Interviewer: What is the target?

Designer: A bacterial transcriptional regulator of the GntR family, or possibly one domain of it. The binder is a 63-residue helical minibinder.

Interviewer: Here is the target sequence: MQFSDPRSIYLQLADAICDLILRGTYASAEKIPSVRELAGEAGVNPNTILRTVSHLTDQGILYNQRGVGTFVSENARETIMQQRKKTFLDEELTSFFKKIELLGIDFTDLAPLWSQWKAVRQEVRHENQ

And the starting binder: MDFFELVLEYRDDFKDYASENGFDFDDMLEEADFSESDEAIERFFLQMFEDFLEEYFEEERRR

Modelled complex:
């Protein structure tokens, strides 16, 4: 029996690092933990972290400063958001449409649900200020 | 300096070196992650990187 792996572990870790950047845990121009520190925290082989960091560096989300370490790029948040928007529009939206079609949910039924969701979310954010 | 941090520091130059020697840097890293016999693959990666560094700094000394 062969596992179907929709995502390699290094890609899942890359997404996790991007989430920390978007949440503000890693700020722009901030140094990220070393490869060994990240490997220990994630419980993975350091080579997996090398692959993860290299991947994010290729995307311009991270950069290396020789002799100092690896840092969050100045435009990392914008880059991450643009990539995630593209993925959503190209891939996830199609999957979403297929699901609501299968369930018999008409698109016009979603508008009030969306409005309600936004209203609740705005109320929660206001309380947490 | 730690080995993994050194790989990140010279990543772009090493990727070119590996390619010139017929190896893809990203494939080598991925194979090390998935191979149950990864000690041999890891040693090969380490040896290639050490050879790269030796050549890199030899050229720097001759400038």
């Amino acid at each position: 029996m062969q596992f179907s792996d929709p995502r390699s572990i290094y890609l899942q870790l890359a997404d996790a690092i991007c989430d920390l950047i978007l949440r503000g845990t890693y700020a722009s121009a901030e140094k990220i933990p070393s490869v060994r520190e990240l490997a220990g925290e994630a419980g993975v082989n350091p080579n997996t972290i090398l692959r993860t960091v290299s991947h994010l560096t290729d995307q311009g989300i991270l950069y290396n400063q020789r002799g100092v370490g690896t840092f969050v790029s100045e435009n990392a948040r914008e880059t991450i958001m643009q990539q995630r928007k593209k993925t959503f529009l190209d891939e996830e939206l199609t999957s979403f449409f297929k699901k609501i079609e299968l369930l018999g949910i008409d698109f016009t039924d979603l508008a009030p649900l969306w409005s309600q969701w936004k209203a609740v979310r705005q109320e929660v954010r206001h309380e947490n200020q | 300096m730690d080995f993994f941090e050194l790989v990140l520091e010279y990543r772009d130059d090493f990727k070119d070196y590996a390619s010139e020697n017929g190896f893809d840097f990203d494939d080598m890293l991925e194979e090390a992650d998935f191979s149950e016999s990864d000690e041999a693959i890891e040693r090969f990666f380490l040896q290639m990187f050490e050879d790269f560094l030796e050549e890199y700094f030899e050229e720097e000394r001759r400038r």

Where do they meet?

Designer: Mainly along the target helix carrying Leu50, Arg51, Ser54 and Asp58, with target residues Val35, Arg36 and Arg66 nearby. All structures and effects on binding here are a model's informed guesses, not measurements. Each mutant is compared with the template, meaning the best design so far.

Interviewer: Take F4M/L8Y. In binder helix 1, Phe4 rests on the target's Val35, Arg36, Pro46 and Leu50, and Leu8 on Val35, Leu50 and Val53. Harmful or helpful?

Designer: Very harmful, in the prediction, which finds no reliable docking. Methionine lacks the flat ring and tyrosine adds bulk and polarity, so either could spoil the fit to this hydrophobic patch.

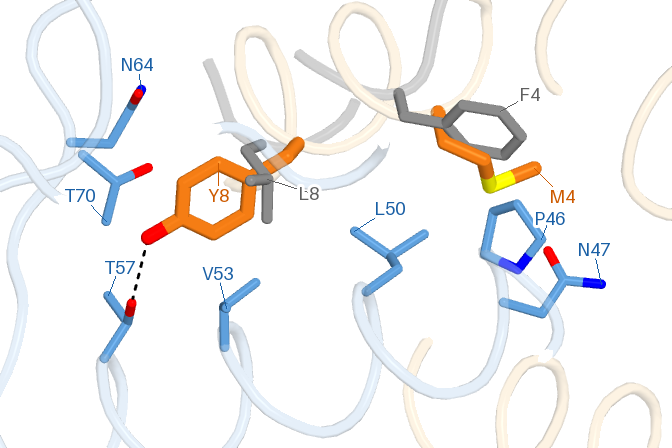
L8Y and F4M near target Pro46, Leu50 and Val53, with old side chains gray, new ones orange and target residues blue. Here and below, any dashes link polar atoms that lie close in one sampled model; only those that persist from model to model count as bonds in the text.

Interviewer: The binder's Asp2, in a loop, forms a salt bridge with target Arg36, and its Asp33, in helix 2, hydrogen-bonds to target Thr48. How does D2W/D33H alter recognition?

Designer: Predicted recognition worsens, and the binder's placement becomes uncertain. Both mutations swap a small acid for a ring near target arginines, which may sacrifice favorable charge.

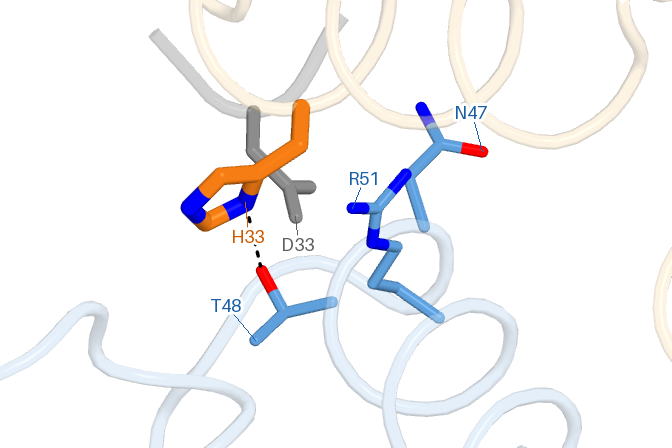
D33H beside target Asn47, Thr48 and Arg51.

Interviewer: Glu42, in binder helix 3, only grazes target Asn47. Is E42I expected to enhance or reduce affinity?

Designer: It is expected to reduce it, with no dependable complex emerging. So slight a contact hardly explains that, though isoleucine may suit a polar neighbor poorly.

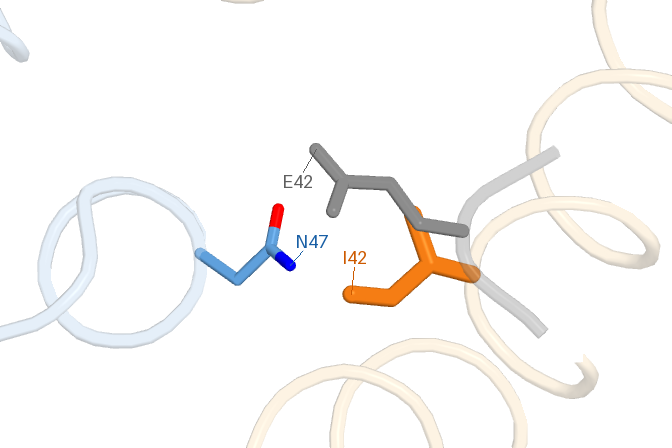
E42I beside target Asn47.

Interviewer: In binder helix 2, Phe25 just brushes target Ser54, and Ala32 just brushes target Asn47. Would F25Y/A32L bind more weakly or more strongly?

Designer: Much more strongly, the model predicts, so it becomes the template. Tyr25 hydrogen-bonds to Ser54, while Leu32 lies against Asn47 and hydrogen-bonds to it through the backbone. The binder's Phe4 now reaches Asn47 too. The larger side chains probably close gaps, though this mutant cannot apportion the credit.

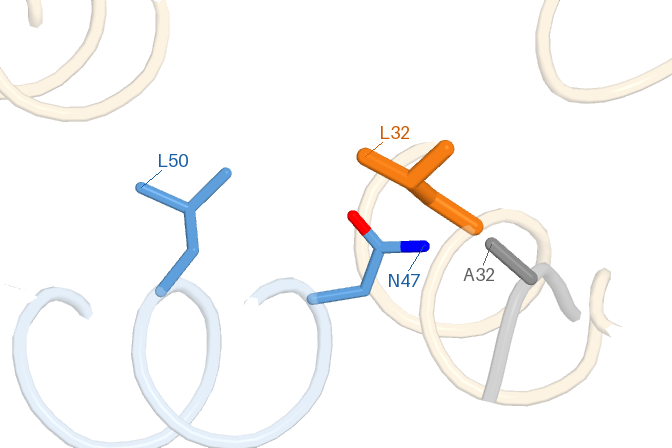
A32L beside target Asn47 and Leu50.

Interviewer: The binder's Phe4 sits on the hydrophobic patch, and its Arg11, also in helix 1, touches target Thr57 and pairs with Asp58. Does F4Q/R11A help or harm the complex?

Designer: It is predicted to do severe harm, leaving no trustworthy arrangement. A polar amide replaces the ring and a salt bridge partner disappears; either could be responsible.

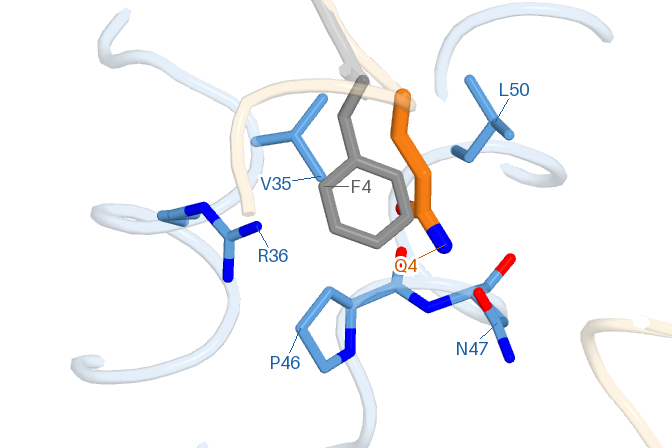
F4Q, laid onto the earlier design's pose, among target Val35, Arg36, Pro46, Asn47 and Leu50.

Interviewer: What happens to recognition with D2S/R11S? Binder Asp2 pairs with target Arg36, and binder Arg11 with target Asp58.

Designer: Modelled recognition deteriorates sharply, and the docking is unresolved. Serine is short and neutral, so presumably it can replace neither charge pair.

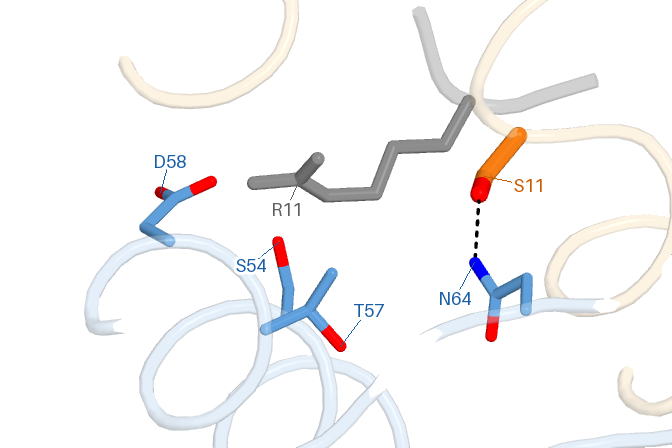
R11S near target Ser54, Thr57 and Asp58.

Interviewer: Lys15, in binder helix 1, also bridges to target Asp58, and Tyr56, in helix 3, hydrogen-bonds to target Arg66. What is expected of affinity with K15L/Y56N?

Designer: A large predicted reduction, without a credible binding position. Leucine offers the aspartate no charge, and asparagine may be too short to reach the arginine.

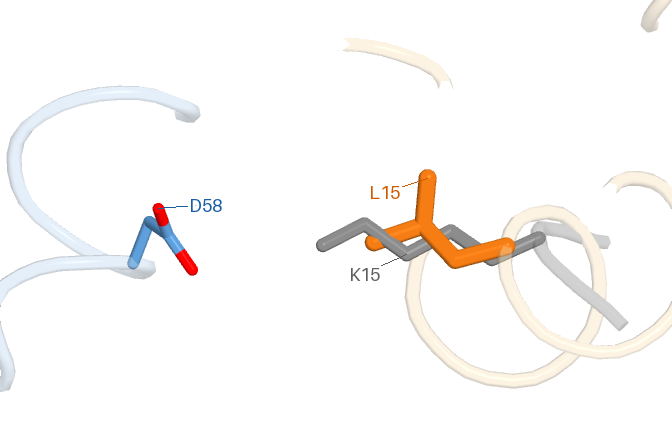
K15L beside target Asp58.

Interviewer: Binder Glu5, in helix 1, touches target Ser34 and hydrogen-bonds to the Val35 backbone. Binder Leu29, in helix 2, leans on target Leu50 and Arg51. Is E5G/L29Q weaker or stronger?

Designer: Far weaker, by prediction, and the model cannot place it securely. Glycine removes a side chain and may loosen the helix, while glutamine puts a polar group against Leu50.

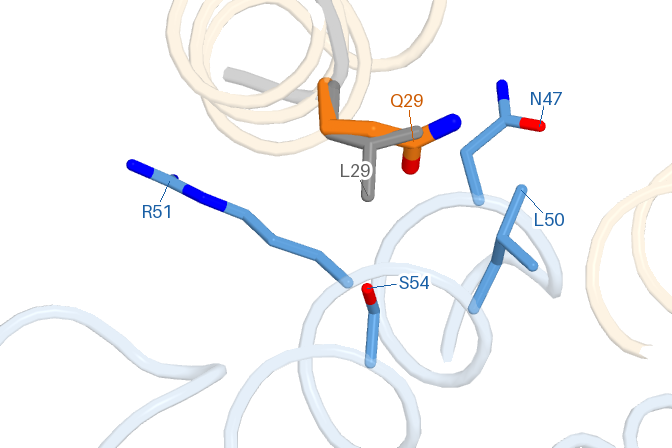
L29Q, laid onto the earlier design's pose, near target Leu50, Arg51 and Ser54.

Interviewer: The binder's Tyr25 has its hydrogen bond to target Ser54. Is Y25V helpful or harmful?

Designer: Strongly harmful in the model, with no settled complex. The starting design docks with phenylalanine here, without that bond, so I suspect the missing ring. Valine is also smaller and less comfortable in a helix.

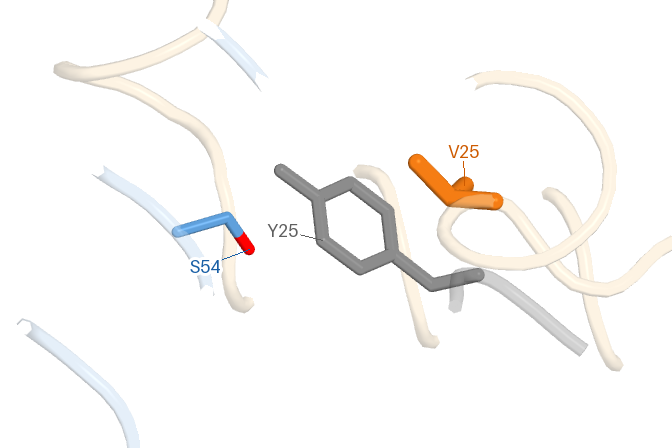
Y25V beside target Ser54.

Interviewer: In helix 1, binder Glu9 lies along target Arg66 and hydrogen-bonds to the Gly67 backbone, while binder Lys15 pairs with target Asp58. How does E9V/K15G affect recognition?

Designer: It becomes much worse in the prediction, and the binding mode is unclear. Neither replacement can make those polar side-chain contacts, and both could destabilize the helix.

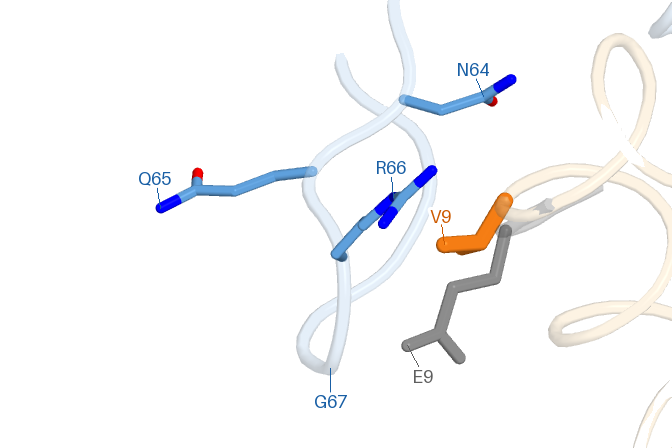
E9V near target Gln65, Arg66 and Gly67.

Interviewer: The binder's Tyr10, in helix 1, rests against target Arg66, and its Glu30, in helix 2, forms a salt bridge with target Arg51. Should Y10D/E30D raise or lower affinity?

Designer: It is expected to lower it greatly, and no convincing docking appears. Both new residues are acids near arginines, so charge alone seems insufficient. The tyrosine's broad surface or the glutamate's reach may matter.

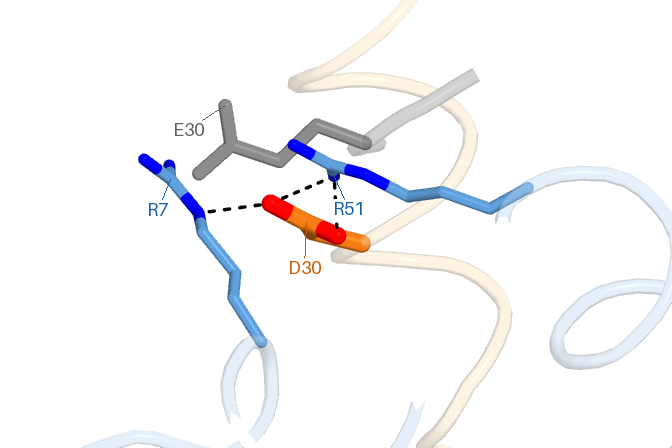
E30D near target Arg7 and Arg51.

Interviewer: Binder Phe4 touches target Val35, Arg36, Pro46, Asn47 and Leu50. Would F4I bind more weakly or more strongly than the template?

Designer: Much more weakly, according to the model. Ile4 keeps only Val35 and Leu50. Binder Glu5 gains contact with Val35, but binder Asp2 no longer nestles against Arg36. This isolates position 4: being hydrophobic is apparently not enough, and the ring probably spans the patch better.

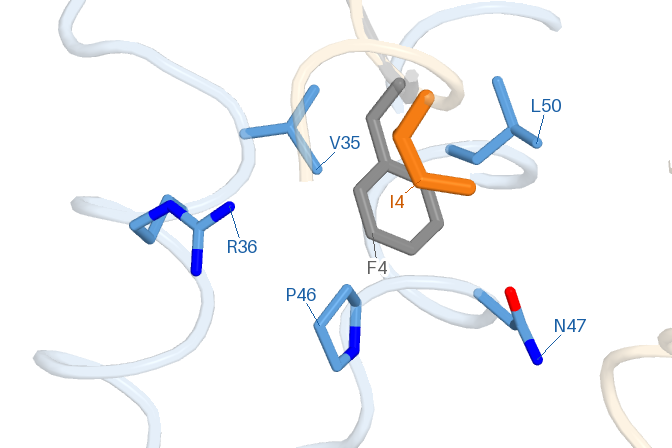
F4I among target Val35, Arg36, Pro46, Asn47 and Leu50.

Interviewer: Binder Glu5 meets target Ser34 and the Val35 backbone, and binder Leu8 meets target Leu50 and Val53. Is E5I/L8I harmful or helpful?

Designer: Very harmful, as predicted, with the binder's position left in doubt. Ile5 cannot hydrogen-bond through its side chain, and Ile8 branches closer to the backbone than leucine, possibly disturbing the fit.

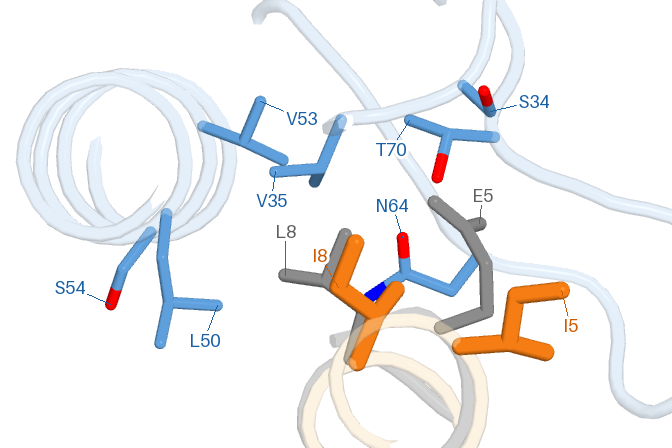
L8I and E5I near target Ser34, Val35, Leu50 and Val53.

Interviewer: Binder Glu9 engages target Arg66 and Gly67, and binder Arg11 engages target Thr57 and Asp58. What does E9T/R11H do to recognition?

Designer: Predicted recognition falls steeply, and no reliable arrangement forms. Both replacements are shorter and largely neutral, so staying polar may not make up for lost reach and charge.

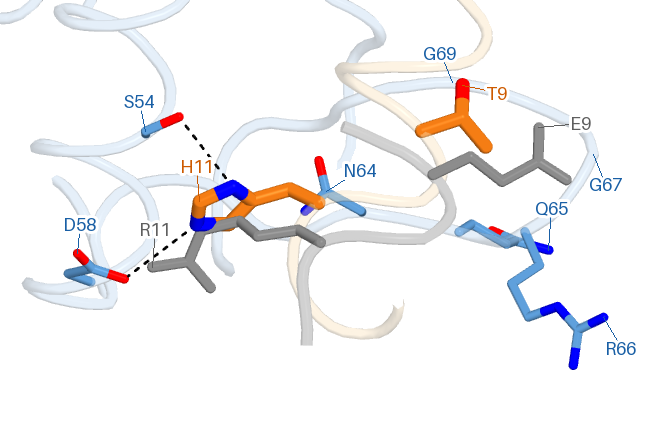
R11H and E9T near target Ser54, Asp58, Arg66 and Gly67.

Interviewer: Phe23, in a binder loop, has no consistent target contact, while binder Tyr25 hydrogen-bonds to target Ser54. Is F23Y/Y25F expected to enhance or reduce affinity?

Designer: It is expected to enhance it, and becomes the template. Tyr23 makes no lasting contact either, and Phe25 merely skims Ser54, so the contacts don't explain the gain. The Ser54 bond looks dispensable, which hints that Leu32 drove the earlier improvement.

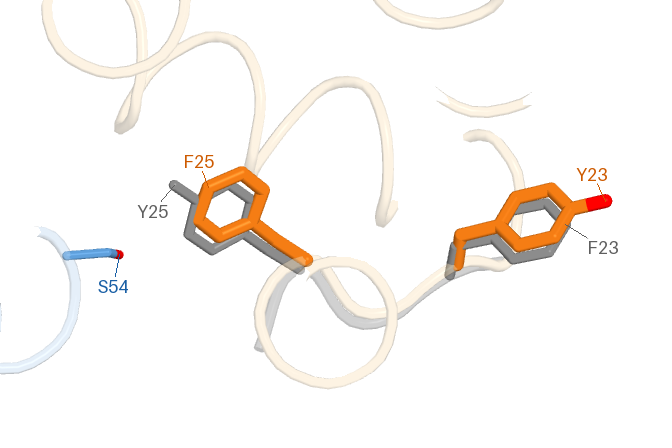
Y25F and F23Y, with target Ser54.

Interviewer: Binder Asp13, in helix 1, pairs with target Arg66. Binder Asp33 hydrogen-bonds to target Thr48 and, in this template, pairs with Arg51. Is D13N/D33N stronger or weaker?

Designer: Far weaker, in the prediction. Asn13 hydrogen-bonds to Arg66 and Asn33 to Thr48, but both salt bridges vanish. The shapes hardly change, so charge probably matters at one or both positions.

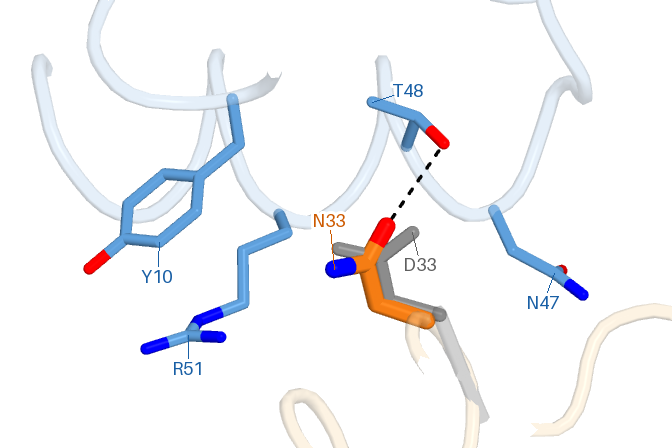
D33N near target Asn47, Thr48 and Arg51.

Interviewer: Phe34, in binder helix 2, lies against the target's Pro6 and Arg7. Does F34E harm or help?

Designer: It is predicted to help, and is carried into the template. Glu34 gives up those contacts for a salt bridge with target Arg51. That arginine already pairs with binder Glu30 and Asp33, and apparently welcomes another acid.

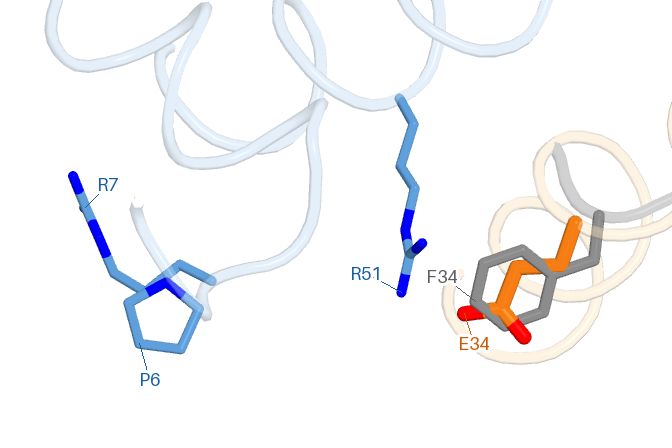
F34E with target Pro6, Arg7 and Arg51.

Interviewer: Binder Asp2 pairs with target Arg36, and binder Glu5 contacts target Ser34 and the Val35 backbone. How does D2S/E5Q change recognition?

Designer: Modelled recognition is much worse. Gln5 preserves the glutamate's contacts, but Ser2 scarcely reaches Arg36. Binder Glu9 picks up target Gln65, while binder Phe4 loses target Asn47. The lost salt bridge is the likeliest cause, although position 5 also loses its charge.

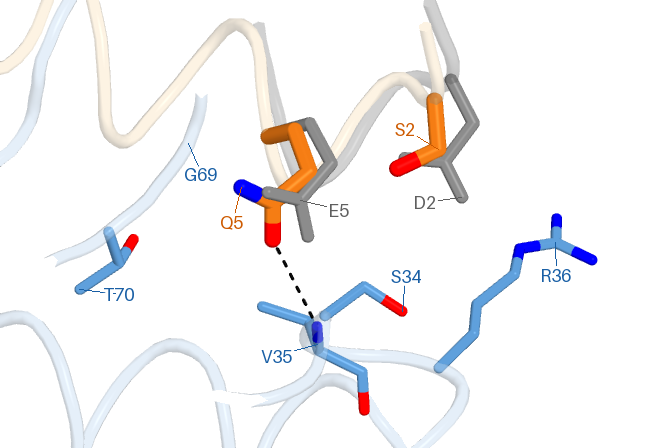
E5Q and D2S near target Ser34, Val35 and Arg36.

Interviewer: Which design is best overall?

Designer: The one carrying F23Y/A32L/F34E, with position 25 back to phenylalanine. It is predicted to be far better than the start, with a confidently modelled interface that includes hydrogen bonds from binder Ser37 to target Asn45 and binder Glu42 to target Asn47.

Its sequence is: MDFFELVLEYRDDFKDYASENGYDFDDMLEELDESESDEAIERFFLQMFEDFLEEYFEEERRR

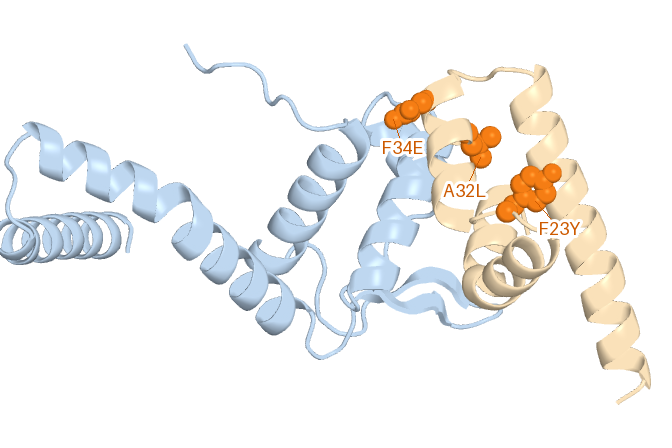
The final complex, with the target pale blue, the binder pale orange and side chains that differ from the start as orange spheres.

Interviewer: So what does this target want from a binder?

Designer: The predictions favor a hydrophobic center around target Leu50, covered by the binder's Phe4, Val7, Leu8 and Leu29, with Leu32 against target Asn47. The case for the ring at binder position 4 is especially direct, and position 25 also seems to need an aromatic.

Around that center, they favor matching charges. The binder's Asp2 meets target Arg36, its Asp13 meets Arg66, its Glu30, Asp33 and Glu34 meet Arg51, and its Arg11 and Lys15 meet Asp58. Binder Glu5 and Glu9 reach the target backbone, and binder Tyr10 and Tyr56 attend Arg66. Most of these were mutated only in pairs, so their individual importance is uncertain.

The predictions argue against neutralizing or shortening the charged side chains, putting polar groups in the hydrophobic center, and introducing glycine, valine or isoleucine at the helical positions tried.